User: The target is a bacterial DUF3126 domain-containing protein: MSQAQAKLKMTGEESSKIQKFLEKTLKTPGLALRARPQAADSVEVLVNGEYVGLIHKDLDEGETSYIFTMTILDIDLDE

The starting binder is a nanobody, numbered sequentially along its chain: QVQLVESGGGLVQPGRSLRLSCAASGYSVRYLAMAWYRQAPGKQRELVASIFEDGTTKYADSVKGRFTISRDNGKNTVYLQMNSLKPEDTAVYYCNVQGGRYWGQGTQVTVSS

Backbone model:
């Protein structure tokens, strides 16, 4: 693992903090994060056991951020 | 509406290969995680392989090194290349979008002499 790849690795501590932040912010107690050994700079996001998207760790000019991406299909918006 | 149509199943001898296709309509396969599941008679449906929005993949331990999931955005299709097939791979194979919201009807794979 290169030094750059090591800096992008999502740690268990980071995942715990992100999960707590999202549960509080989105008021979603069924939210869970699942590790991705095949892509360690990211985690899967699940809500009530169902996959909803990814969080990627980002480093830009020494600043760390975490980007949550969830795709919403137009057909899923119909009642 | 979203539709998923599996194809490419069949009867093959042990050690042979098959390529399954999952043709999608109603959305672009580029935007969602997609997976192959399989269900053998009397068993629960199990995850075989996933391909995520970011292009990364994961596999069940029982198929690692033998199966490859891939995506062709131009054909709006996800594939499962199944090499070195074994009798225990016999099952109905289903493709799936985003953790169970949209499923195909399945395609039968039978590995037998």

Model: All structures and binding effects here come from computation, not measurement.

User: The starting nanobody is our template. In its CDR2, Asp54 forms a salt bridge with target Arg36, hydrogen-bonds to His56 and touches Leu54, while Thr56 hydrogen-bonds to Arg36 and touches Ala39. What happens with Asp54 to Asn plus Thr56 to Ser?

Model: Predicted binding drops sharply, with no reliable bound arrangement. Asparagine removes the charge facing Arg36 and serine removes a methyl group; either could matter.

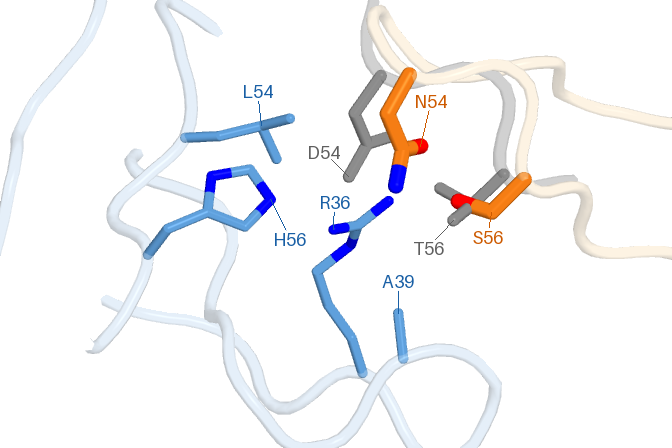
Asp54 to Asn and Thr56 to Ser, overlaid on the template's pose near target Arg36, Ala39, Leu54 and His56, with old side chains gray, new ones orange and target residues blue. Only one of the repeated predictions is pictured each time, with dashes for its possible hydrogen bonds; the text counts only contacts that most of the models share.

User: Arg101 in CDR3 lies against target Asp76 and forms a salt bridge with it. Can the Arg101 to Asn mutant out-bind the template?

Model: No, it is predicted to fall far short, and its placement becomes uncertain. Short, neutral asparagine probably cannot replace arginine's reach and charge.

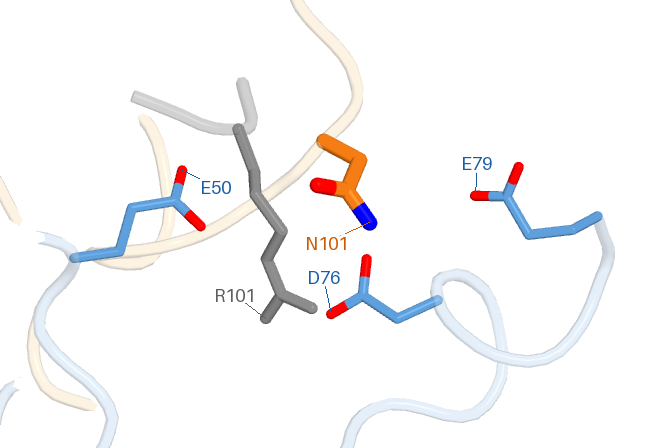
Arg101 to Asn, with target Glu50, Asp76 and Glu79.

User: Binder Glu53 hydrogen-bonds to target Tyr51 and rests on both it and Leu54. Its neighbour Asp54 pairs with target Arg36. Which binds more tightly, the template or a mutant with Glu53 to Phe and Asp54 to Lys?

Model: The template, by a wide predicted margin; the mutant finds no convincing fit. Phenylalanine cannot keep the hydrogen bond, and lysine may repel Arg36, though their effects are not separated.

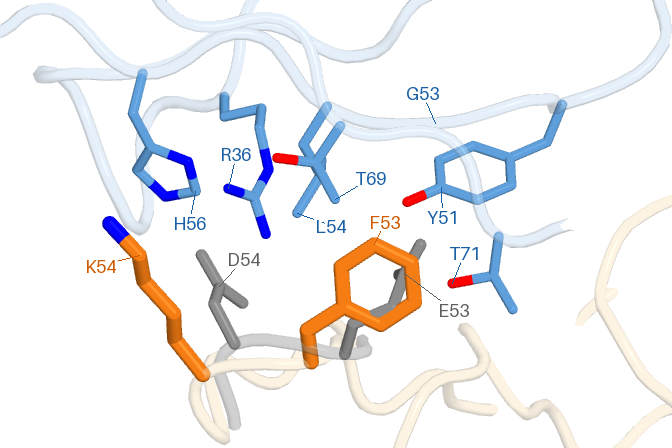
Glu53 to Phe and Asp54 to Lys, overlaid on the template's pose near target Arg36, Tyr51, Leu54 and His56.

User: Return to the binder residue paired with target Asp76. Predict the effect of Arg101 to Lys on complex formation.

Model: It is predicted to be disfavoured. Lysine loses Asp76 and only grazes target Glu50, although binder Gln98 gains contact with Tyr51. Together with the asparagine result, this suggests the position needs arginine's length and broad guanidinium group, beyond charge alone.

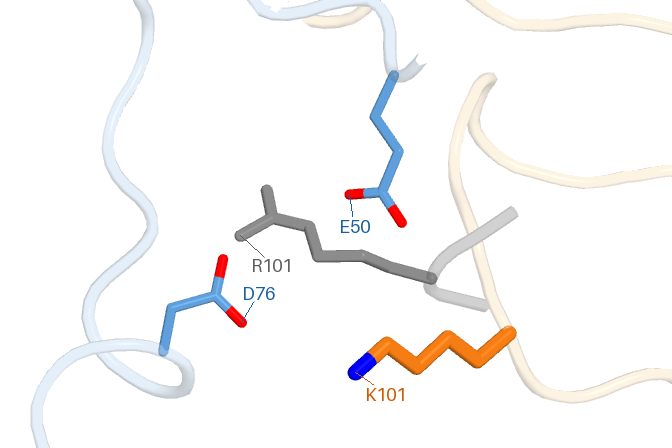
Arg101 to Lys, with target Glu50 and Asp76.

User: In CDR1, Tyr27 touches target Leu73, and Leu32 touches Thr71 and Leu73. With Tyr27 to Ser and Leu32 to Tyr, would the binder hold on more firmly?

Model: No, much less firmly in the prediction, which yields no dependable complex. Serine may leave Leu73 uncovered, or tyrosine may crowd the space leucine fills.

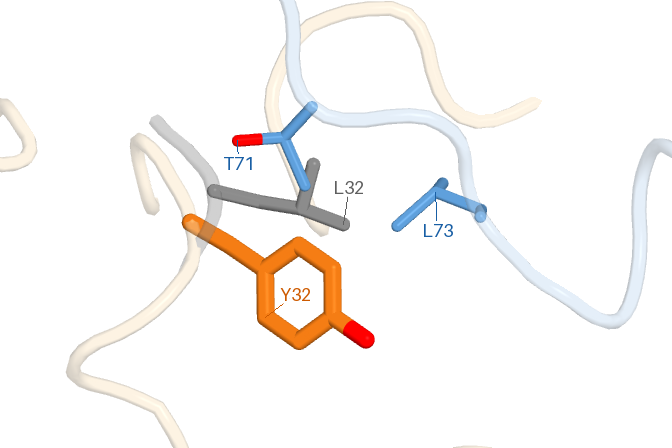
Leu32 to Tyr, with target Thr71 and Leu73.

User: Binder Tyr31 makes a backbone hydrogen bond to target Thr71, and Ala33 touches Tyr51. Before I order Tyr31 to Arg with Ala33 to Val, does the pair hurt binding?

Model: Yes, predicted binding suffers badly, and the docking is unresolved. The contacts don't explain this well, since a backbone bond needs no particular side chain. Losing the ring or adding a branched residue might distort CDR1.

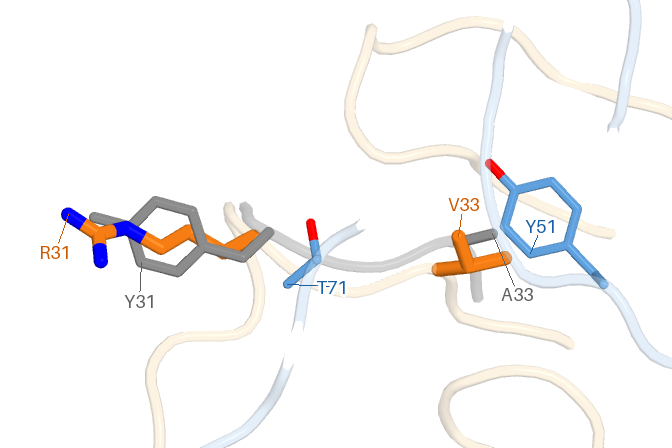
Tyr31 to Arg and Ala33 to Val, with target Tyr51 and Thr71.

User: Thr57 in CDR2 only brushes target Gln38. What happens with Thr57 to Ile?

Model: Predicted binding stays put. Isoleucine remains just as peripheral, so its hydrophobic bulk probably has little to bury against. Binder Phe52 loses contact with target Leu54 without evident cost.

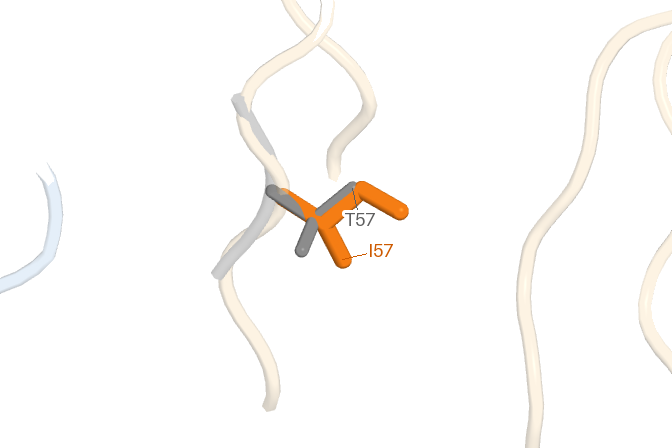
Thr57 to Ile, with no target residue close enough to draw.

User: At that same spot by target Gln38, can Thr57 to Ser beat the template?

Model: No, the prediction is a tie. Serine also skims Gln38, while binder Val2 and Gln98 pick up target Ile75 and Tyr51, respectively. Position 57 seems tolerant because it is barely engaged.

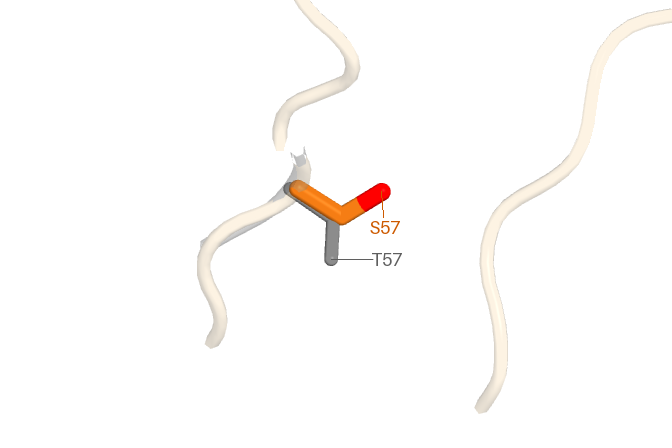
Thr57 to Ser, with no target residue close enough to draw.

User: Phe52 in CDR2 sits against target Glu44, Tyr51 and Leu54. Compare Phe52 to Tyr plus Thr57 to Ser with the template: which binds more tightly?

Model: The template is predicted to be far stronger, and the mutant has no trustworthy binding mode. Because Ser57 alone looks neutral, Tyr52 is the likely cause. Its added hydroxyl may not fit this snug site.

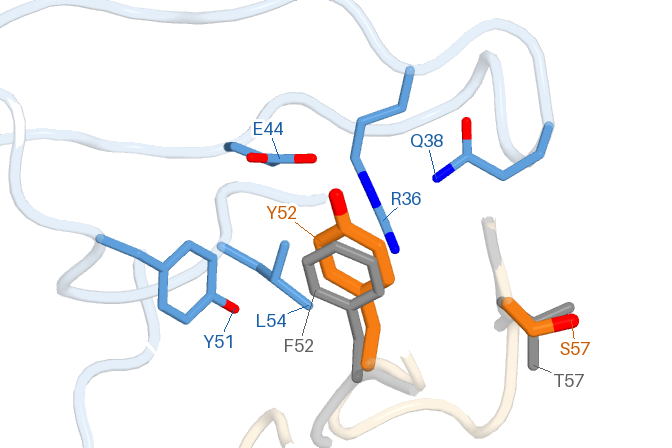
Phe52 to Tyr and Thr57 to Ser, overlaid on the template's pose near target Arg36, Gln38, Glu44, Tyr51 and Leu54.

User: Binder Thr56 hydrogen-bonds to target Arg36 and touches Ala39. Binder Lys58 pairs with Glu44 but lies near the like-charged Arg34. How do Thr56 to Tyr and Lys58 to Arg affect complex formation?

Model: It is predicted to be favoured, and this mutant becomes the template. Tyr56 trades the hydrogen bond for packing across target Arg36, Gln38 and Ala39. Arg58 keeps the Glu44 salt bridge, lies against Arg34 despite their shared charge, and hydrogen-bonds to the Ala35 backbone. Elsewhere, binder Val2 and Tyr102 reach Ile75, Gln98 reaches Tyr51, and Phe52 leaves Leu54. Broader coverage of the target's loop plausibly helps, but neither mutation can take sole credit.

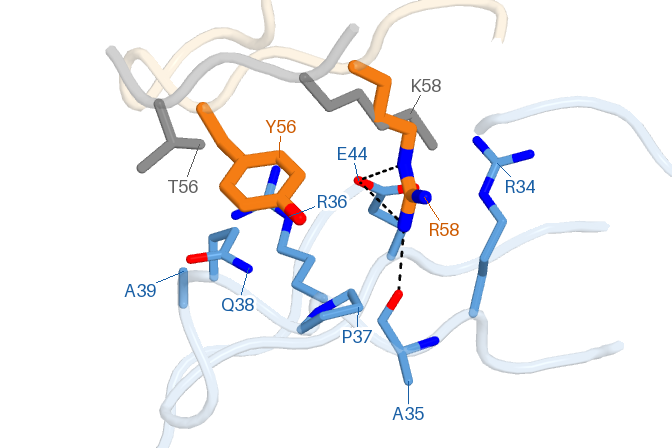
Thr56 to Tyr and Lys58 to Arg, with target Arg34, Ala35, Arg36, Gln38, Ala39 and Glu44.

User: Binder Tyr27 rests on target Leu73, and Gln98 in CDR3 now rests on Tyr51. Would Tyr27 to Phe with Gln98 to Gly give a firmer hold?

Model: No, the modelled hold is about as firm as before. Phe27 keeps Leu73, while Gly98 makes no lasting contact. The hydroxyl and the glutamine side chain both seem dispensable, unless their effects cancel.

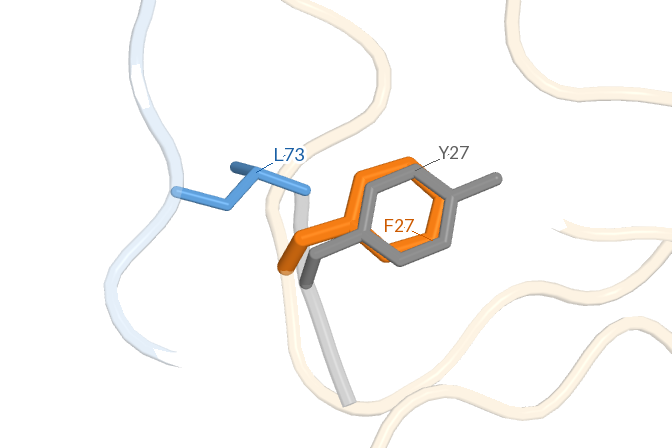
Tyr27 to Phe, with target Leu73.

User: Ala33 in CDR1 touches target Tyr51, while Val97 in CDR3 has no consistent partner. Would ordering Ala33 to Met with Val97 to Arg cost me binding?

Model: No, the pair is predicted to help, and both mutations enter the template. Met33 stays on Tyr51, and Arg97 lies on target Leu73 and forms a salt bridge with Asp76, as binder Arg101 gives up its own. Binder Tyr27 gains Ile75, while Val2 and Tyr102 lose it. Arginine may suit this spot because its stem covers a hydrophobic residue while its tip meets an acid, though flexible methionine could also contribute.

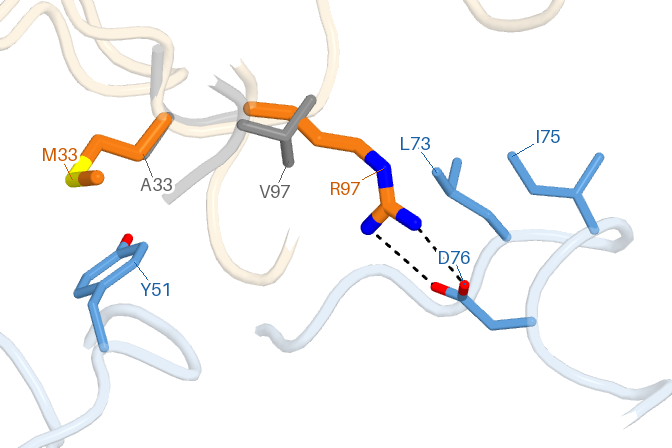
Ala33 to Met and Val97 to Arg, with target Tyr51, Leu73, Ile75 and Asp76.

User: Binder Glu53 hydrogen-bonds to target Tyr51 and touches Leu54, whereas Gly55 makes no regular contact. What happens with Glu53 to Leu and Gly55 to His?

Model: Predicted binding falls steeply, leaving no credible docked structure. Leucine, like phenylalanine earlier, forfeits the hydrogen bond, but replacing glycine could also strain the CDR2 turn.

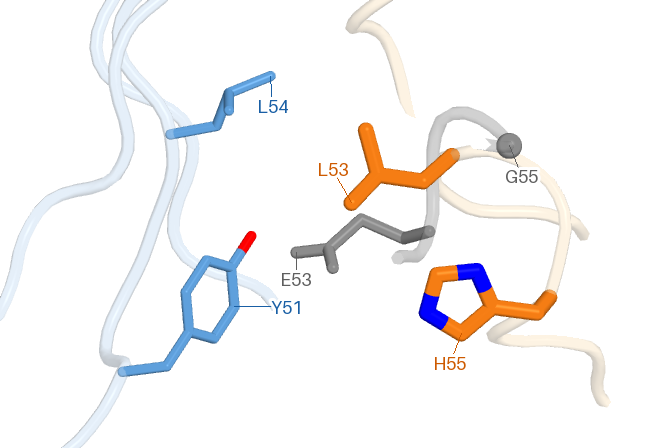
Glu53 to Leu and Gly55 to His, with target Tyr51 and Leu54.

User: Binder Arg58 engages target Arg34, Ala35 and Glu44, and Arg97 engages Leu73 and Asp76. Can the double reversion, Arg58 to Lys and Arg97 to Val, out-bind the template?

Model: No, it is predicted to fall short. Lys58 retains Glu44 but loses the Arg34 packing and Ala35 bond. Val97 disengages, and binder Tyr27 loses Ile75. Binder Arg101 and Tyr102 bond to Asp76 again, apparently without compensating. At least one of the two arginines therefore seems to matter.

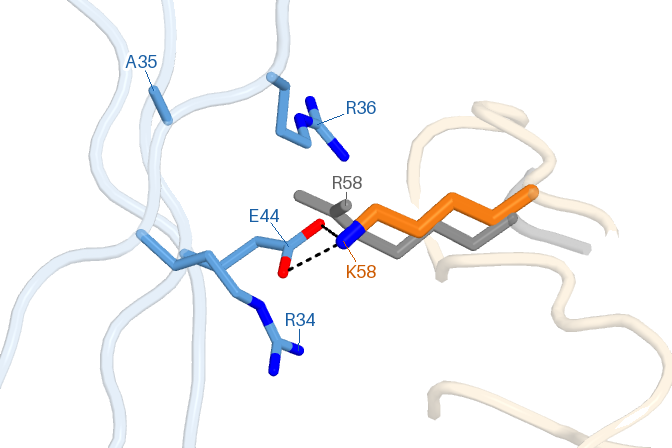
Arg58 to Lys, with target Arg34, Ala35, Arg36 and Glu44.

User: Val29 in CDR1 has no persistent target contact. Which binds more tightly, the Val29 to Ile mutant or the template?

Model: The mutant is predicted to, so it becomes the template. Ile29 makes no persistent contact either, so the interface doesn't explain the gain. The extra carbon might steady CDR1 from within.

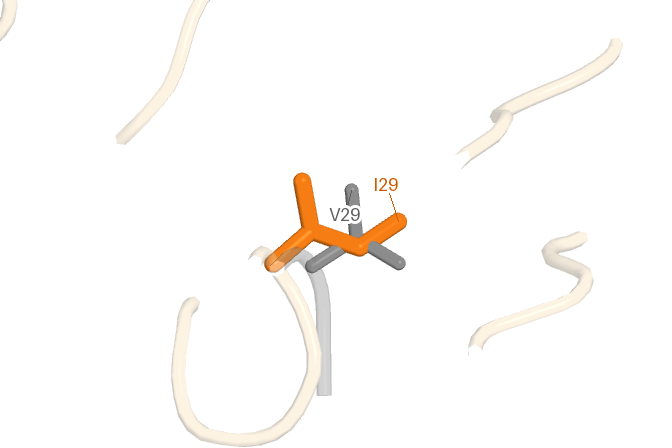
Val29 to Ile, with no target residue close enough to draw.

User: Binder Tyr27 covers target Leu73 and Ile75, and Leu32 covers Thr71 and Leu73. Predict the effect of Tyr27 to Trp with Leu32 to Pro.

Model: Complex formation is predicted to be disfavoured. Trp27 keeps both partners, and binder Val2 and Arg97 gain Ile75, but Pro32 retains only Leu73. Losing Thr71 or constraining the backbone may be responsible, although tryptophan's bulk cannot be excluded.

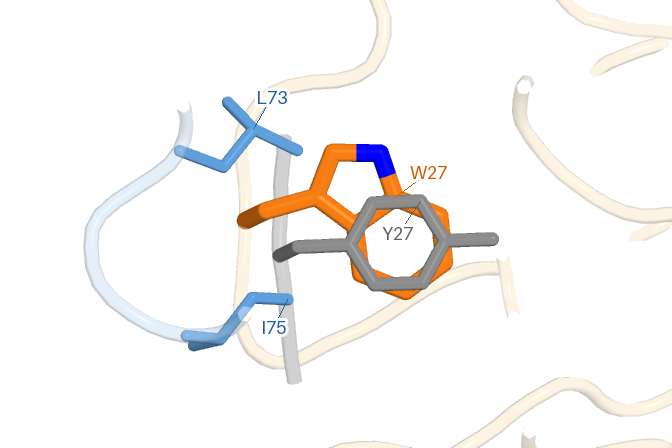
Tyr27 to Trp, with target Leu73 and Ile75.

User: Which design is best overall?

Model: The one carrying Val29 to Ile, Ala33 to Met, Thr56 to Tyr, Lys58 to Arg and Val97 to Arg. It is predicted to bind far better than the start, with a confidently modelled interface.

Its sequence is: QVQLVESGGGLVQPGRSLRLSCAASGYSIRYLMMAWYRQAPGKQRELVASIFEDGYTRYADSVKGRFTISRDNGKNTVYLQMNSLKPEDTAVYYCNRQGGRYWGQGTQVTVSS

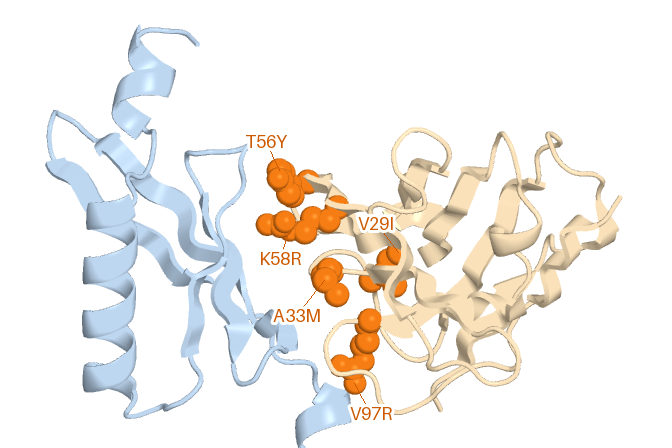
The final complex, with the target pale blue, the binder pale orange and side chains that differ from the start as orange spheres.

User: What does this target want from a binder?

Model: Around target Tyr51 and Leu54, the predictions favor binder Phe52 and a hydrogen-bonding Glu53, with Met33 alongside. From target Arg34 to Glu44, they favor an acid at binder position 54 facing Arg36, an aromatic ring at 56 and arginine at 58. For target Thr71, Leu73 and Ile75, they favor tyrosine or phenylalanine at 27, Tyr31 and Leu32, with Ile29 nearby. Target Asp76 appears to want an arginine, supplied first from 101 and finally from 97. Many of these preferences rest on paired mutations.

Positions 57 and probably 98 have latitude. The predictions argue against a hydroxyl at 52, neutralizing or reversing the charges at 53 and 54, tyrosine or proline at 32, and shortening whichever arginine holds target Asp76.